User: I have a flavodoxin from an unclassified Psychrobacillus and a 65-residue minibinder.

Target: MKAIICYLSYSGNTEEIAELLQNQLENSEYQVEIYCIGIGVLPDLQLYDLVFLGTFTWDQGGIPDEMKDFLRDLGYRPENSYIFGSGDTQFGGDELFCGAVDKLVCYCNSSYQGLKIEQSPRGSQEKIVTKWLEGVLNHAKGKNIRTKKSKQINRNI

Starting design: MTIREQIEKLIKKARKREQAEVDRKEELAKNGEISAEKAERLIDYFHRMGKYSEEGYQRILEKNQ

Predicted starting complex, target first:
């Protein structure tokens, strides 16, 4: 099973989340690829069983320009991606906290909640990351079961 | 485009975005929409973001050389 983590990070907070996810995914039998958005060859996300998109939130709850450029360059909507990110409540309060995560969840038509971390994932927030990924893996198993049922029904018609 | 060229472009874009936010916060303070103290804090934050972006991308460049 293959996973890709595409992330954008300035201060390193979102990068730390990506590293925690990578370590836990590798412990769960996934081969993990890391893509730092904008650097290197644009990946084909369709080659992966799990796709993670990691962002920070810009002023006014916005998605960073580098993430917008990445989504445009893909040429398709990365549907069913799992979204994570870091934020800072000092610069928008609760209403704007991790607003980029919410926007990406909407854009990707994600059926699973996004992960929102205040600044660094260190300390008690590591448990939040771990629990979220457990939920992701359970959600992905349920989706695979539904996909197999749909294919089996179509063959019987 | 080389990895170095890609990273240099990303740094330039991040610094341009930093300056645009700084200019915007200065304008808001001039118009009385935010206090001078709040503008100063936000400007400091965006300057730190620009510094962090340059340091972060430079670290990635060094790993790829």

How does the binder sit?

Advisor: It lays two helices against a site made mostly of loops. Binder Ile3, Ile7, Leu10 and Ile60 gather around target Ile39, while binder Gln6 hydrogen-bonds to the backbone of target Gly40. Further along the first helix, binder Lys13, Arg17, Arg24 and Lys25 form salt bridges with target Glu66, Asp69 and Asp59. From the second helix, binder Tyr45, Phe46, Met49 and Tyr57 cover the target's aromatic Tyr10, Trp58 and Phe91. These structures are computed, and every effect on binding comes from a calculated interface score, not an experiment.

User: What does Arg17→Glu do in the binder's first helix?

Advisor: Predicted affinity falls. Arg17 lies against target Trp58 and Asp65 and pairs with Glu66, whereas the mutant cannot be placed reliably. A carboxylate is probably repelled by this acidic patch.

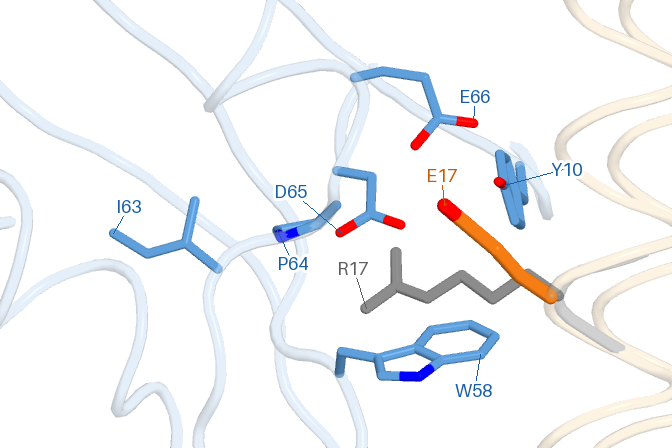
Arg17→Glu overlaid on the earlier pose near target Trp58, Asp65 and Glu66, with the old side chain gray, the new one orange and target residues blue. The close-ups each come from a single predicted structure, whose polar contacts are dashed; the text counts only contacts that most of the models share.

User: And Arg17→Leu?

Advisor: It is also inferior by the score, with no dependable pose. Leucine brings no negative charge, but it cannot hydrogen-bond to target Glu66, which suggests this position needs a polar partner for the target.

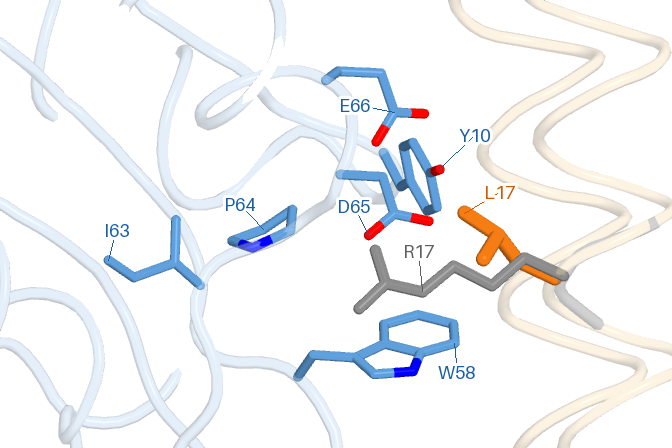
Arg17→Leu overlaid on the earlier pose, beside target Tyr10, Trp58 and Glu66.

User: How about Gln6→Ala, near the start of that helix?

Advisor: This mutant is predicted to bind worse, and its placement is uncertain. A methyl group cannot make glutamine's hydrogen bond to the target's Gly40 backbone, a bond that may anchor this end.

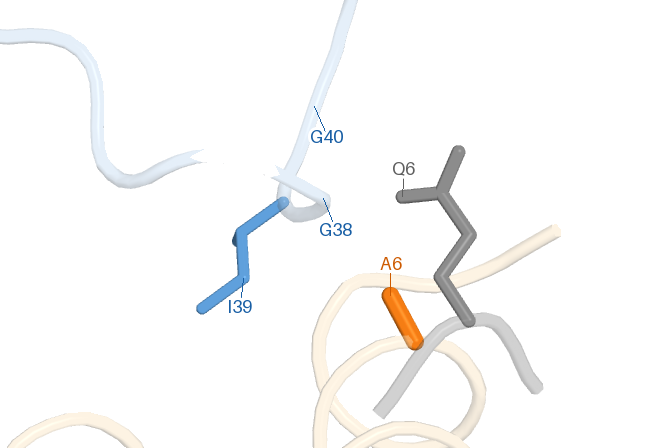
Gln6→Ala beside target Gly38, Ile39 and Gly40.

User: What about Leu10→Val, one turn along?

Advisor: It scores below the incumbent, still the starting design. Leu10 rests on target Gly38 and Ile39, while the mutant finds no convincing pose. Valine may be too short to reach them, and its branching suits a helix less well.

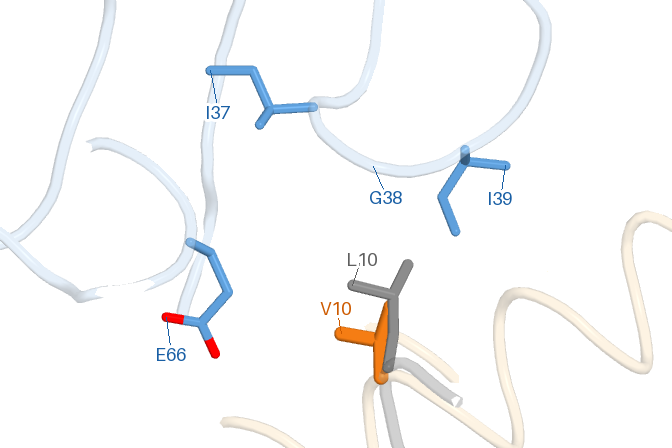
Leu10→Val near target Gly38 and Ile39.

User: And Leu10→Tyr?

Advisor: The mutation is predicted to be tolerated, without real gain, so leucine stays. Tyrosine keeps the contacts with target Gly38 and Ile39 and also reaches Glu66. There is apparently room for a larger side chain with a nonpolar face.

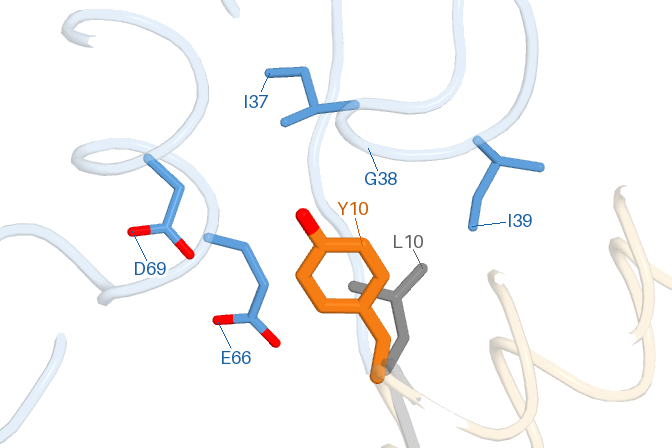
Leu10→Tyr with target Gly38, Ile39 and Glu66.

User: What happens with Arg41→Ala in the second helix?

Advisor: Predicted affinity rises, and this mutant becomes the incumbent. Neither residue touches the target consistently, so the contacts do not explain the gain.

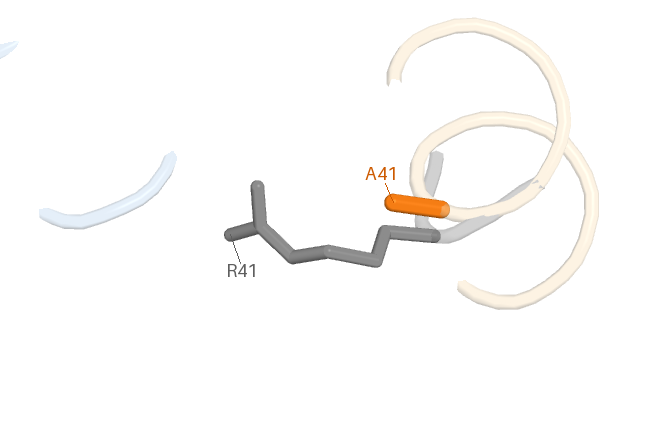
Arg41→Ala, with no target residue close enough to draw.

User: What about Glu21→Lys together with Arg48→Asn, one in each helix?

Advisor: The pair is predicted to be very damaging and is dropped. Binder Glu21 hydrogen-bonds to target Trp58; Lys21 instead forms a salt bridge with target Asp65. Binder Arg17 trades its contacts with target Tyr10, Trp58 and Glu66 for a bridge to Asp69, and Asn48 loses arginine's faint touch on target Phe91. The rearrangement may cost more than the new bridges repay, though neither mutation can be blamed individually.

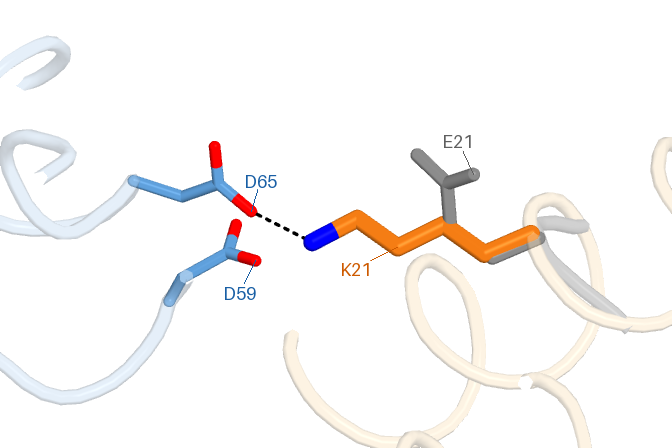
Glu21→Lys near target Asp59 and Asp65, with the old binder overlaid on the new pose.

User: And Glu21→Ser alone?

Advisor: It is superior by the score and is carried forward. Serine keeps the hydrogen bond to target Trp58 while removing a negative charge beside target Asp59, which plausibly relieves repulsion. Other contacts shift too: binder Ala14 meets target Tyr10, and binder Ile3 leaves target Ile39.

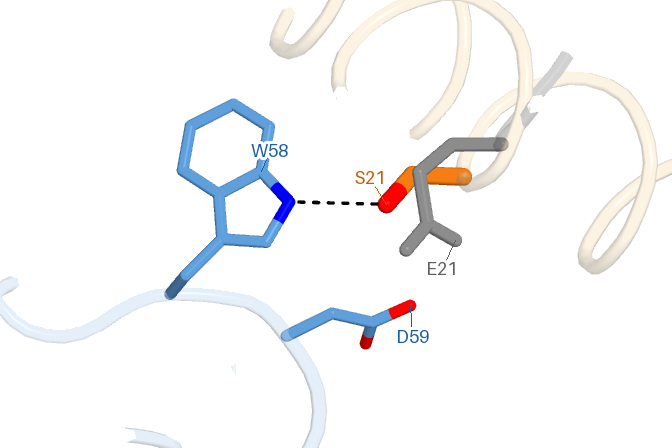
Glu21→Ser beside target Trp58 and Asp59.

User: How does Tyr57→Trp fare, late in the second helix?

Advisor: Predicted affinity falls sharply. Tyr57 sits against target Ile39, but tryptophan only grazes Ser9, Ile39 and Glu66. Binder Ile3 regains target Ile39, yet binder Lys13 and Ala14 lose target Glu66 and Tyr10, respectively. The larger ring seems to fit poorly and disturb the neighboring helix.

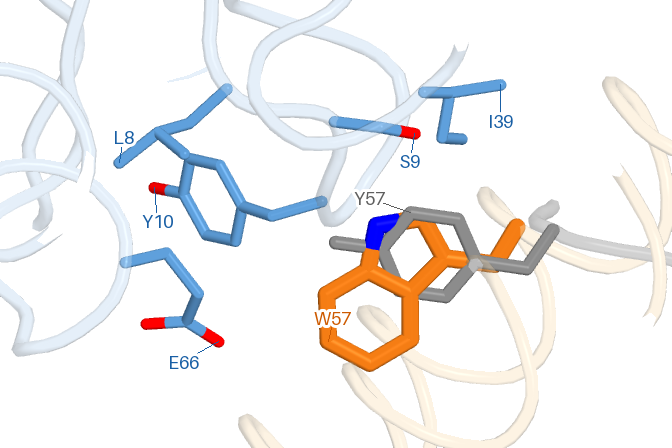
Tyr57→Trp among target Ser9, Tyr10, Ile39 and Glu66.

User: What about Lys13→Met in the first helix with Ser53→Gly in the second?

Advisor: This mutant scores above the incumbent and replaces it. Met13 gives up lysine's salt bridge to target Asp69 and lies along Asp65 and Glu66. Gly53 has much less contact with target Tyr10 than serine does, and binder Tyr57 now meets that ring. Removing the serine side chain may let the ring settle, but this comparison cannot separate the mutations.

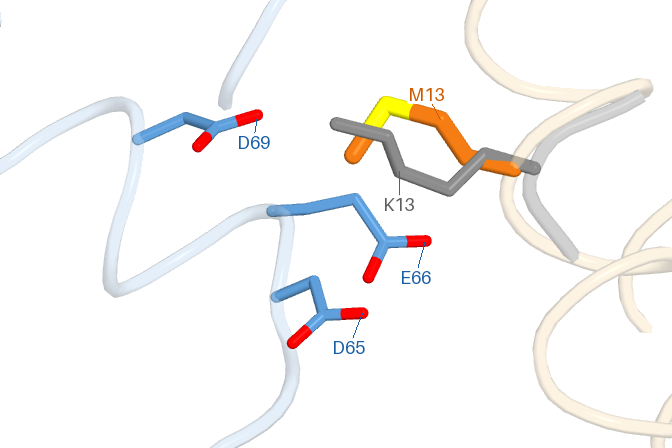
Lys13→Met near target Asp65, Glu66 and Asp69.

User: And Ala41→Val with Arg48→Phe, both in the second helix?

Advisor: Together they are predicted to bind much worse, so neither is kept. The old residues brush target Phe91, while the new ones make no lasting contact. Despite a new hydrogen bond from binder Tyr45 to target Asp88, binder Arg17 loses its bond to target Tyr10 and binder Tyr52 leaves target Ser11. The added nonpolar bulk appears to buy nothing, though its individual effects are unresolved.

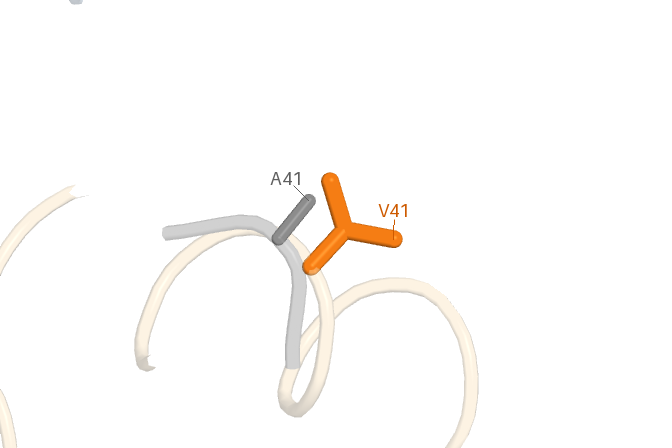
Ala41→Val, with no target residue near enough to show.

User: What does Arg17→Asn do?

Advisor: It is predicted to be advantageous and joins the incumbent. Asn17 keeps arginine's hydrogen bond to target Tyr10 and its contact with Trp58, lets go of Pro64, and replaces the Glu66 salt bridge with a hydrogen bond. Taken with the glutamate and leucine mutants, this suggests that donating hydrogen bonds matters more here than positive charge.

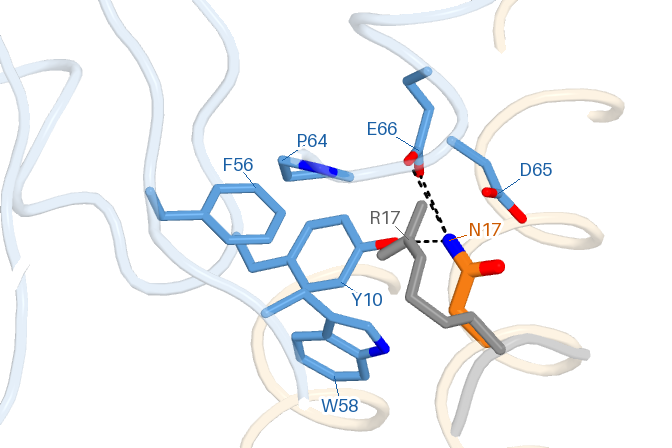
Arg17→Asn among target Tyr10, Trp58, Pro64 and Glu66.

User: How about Leu10→Glu?

Advisor: It scores far below the incumbent, and no trustworthy pose emerges. Leucine and tyrosine both offer a broad nonpolar surface to target Gly38 and Ile39. Glutamate would put a charge there, close to target Glu66, which is probably costly.

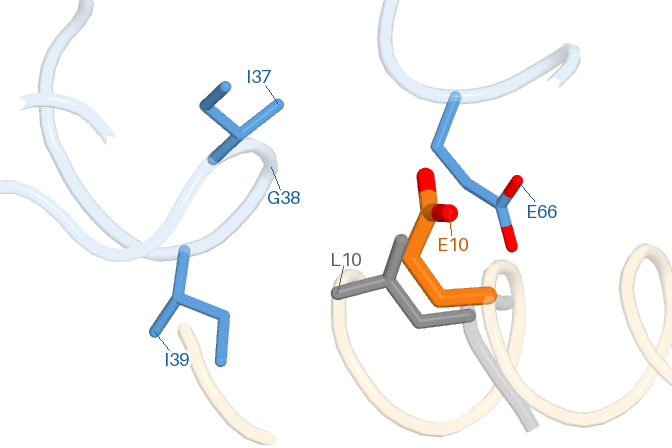
Leu10→Glu overlaid on the earlier pose near target Gly38, Ile39 and Glu66.

User: What if the binder reverts with Met13→Lys?

Advisor: The score is essentially unchanged, and methionine stays. Lysine lies along target Asp65 and Glu66 just as methionine does, and its added salt bridge to Asp65 brings no clear benefit. That points to Ser53→Gly as the likelier source of the earlier paired gain.

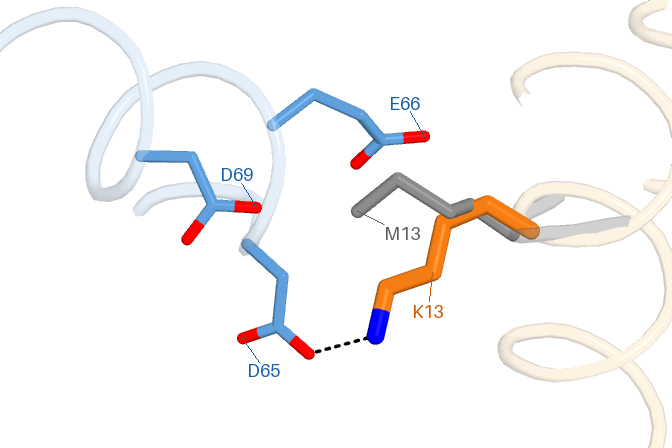
Met13→Lys beside target Asp65, Glu66 and Asp69.

User: And Ser21→Asp?

Advisor: The mutation is predicted to be severely damaging. In the incumbent, Ser21 hydrogen-bonds to target Trp58 and Asp59. Aspartate keeps the Trp58 bond but sets a negative charge against Asp59, and binder Phe46 loses target Phe91. Repulsion is the likely cause, consistent with serine outscoring glutamate.

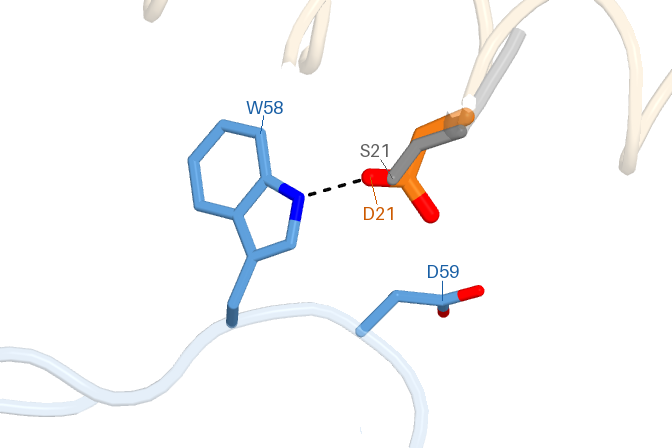
Ser21→Asp next to target Trp58 and Asp59.

User: What about Gln6→Leu?

Advisor: Predicted affinity falls steeply, and the pose becomes unreliable. Gln6 here both touches target Ile39 and bonds to the Gly40 backbone. Leucine offers similar bulk but, like alanine, no polar group, so the hydrogen bond looks like the important part.

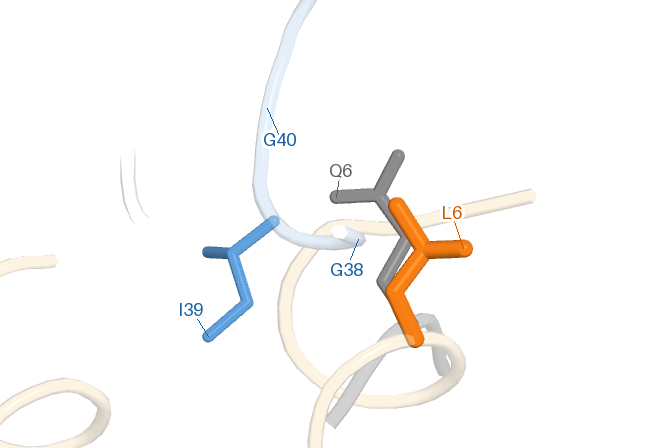
Gln6→Leu beside target Gly38, Ile39 and Gly40.

User: And Tyr45→His with Gly53→Asn, in the second helix?

Advisor: This mutant is far inferior by the score. His45 meets target Phe91 as tyrosine does. Asn53 presses on target Tyr10, which glycine only skims, and hydrogen-bonds to Glu66. Binder Tyr57 gains target Ser9, but binder Ala14 and Met49 lose target Tyr10 and Ser11, respectively. Crowding around that ring is plausible, although histidine may contribute too.

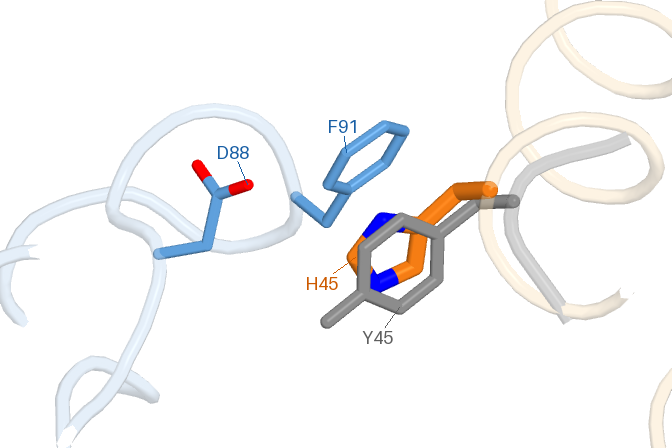
Tyr45→His near target Asp88 and Phe91.

User: Which design comes out best overall?

Advisor: The one carrying Lys13→Met, Arg17→Asn, Glu21→Ser, Arg41→Ala and Ser53→Gly. It is predicted to bind far better than the start, with a confidently modelled interface.

Final design: MTIREQIEKLIKMARKNEQASVDRKEELAKNGEISAEKAEALIDYFHRMGKYGEEGYQRILEKNQ

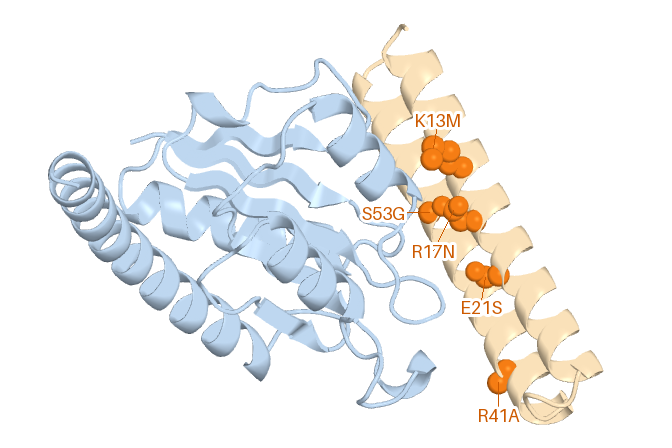
The whole final complex, with the target pale blue, the binder pale orange and side chains that differ from the start as orange spheres.

User: What does this target want from a binder?

Advisor: The predictions favor nonpolar cover for target Ile39, supplied by binder Ile3, Ile7, Leu10, Tyr57 and Ile60, with Gln6 bonded to the target's Gly40 backbone. Binder position 10 accepts leucine or tyrosine, and position 57 prefers tyrosine to tryptophan.

Facing the target's Tyr10, Trp58, Asp59 and Glu66, they favor small, neutral hydrogen-bonding residues: asparagine at binder position 17 and serine at 21. Position 13 takes methionine or lysine, position 41 prefers alanine to arginine, and position 53 probably does best with glycine. Binder Leu42, Tyr45, Phe46 and Met49 cover target Phe91 and Trp58, and binder Lys25 pairs with target Asp59, though none of these is varied alone.

The predictions argue against acidic residues at binder positions 10, 17 and 21, valine at 10, and nonpolar replacements at 6 or 17. An extra salt bridge on this acidic surface does not by itself promise higher predicted affinity.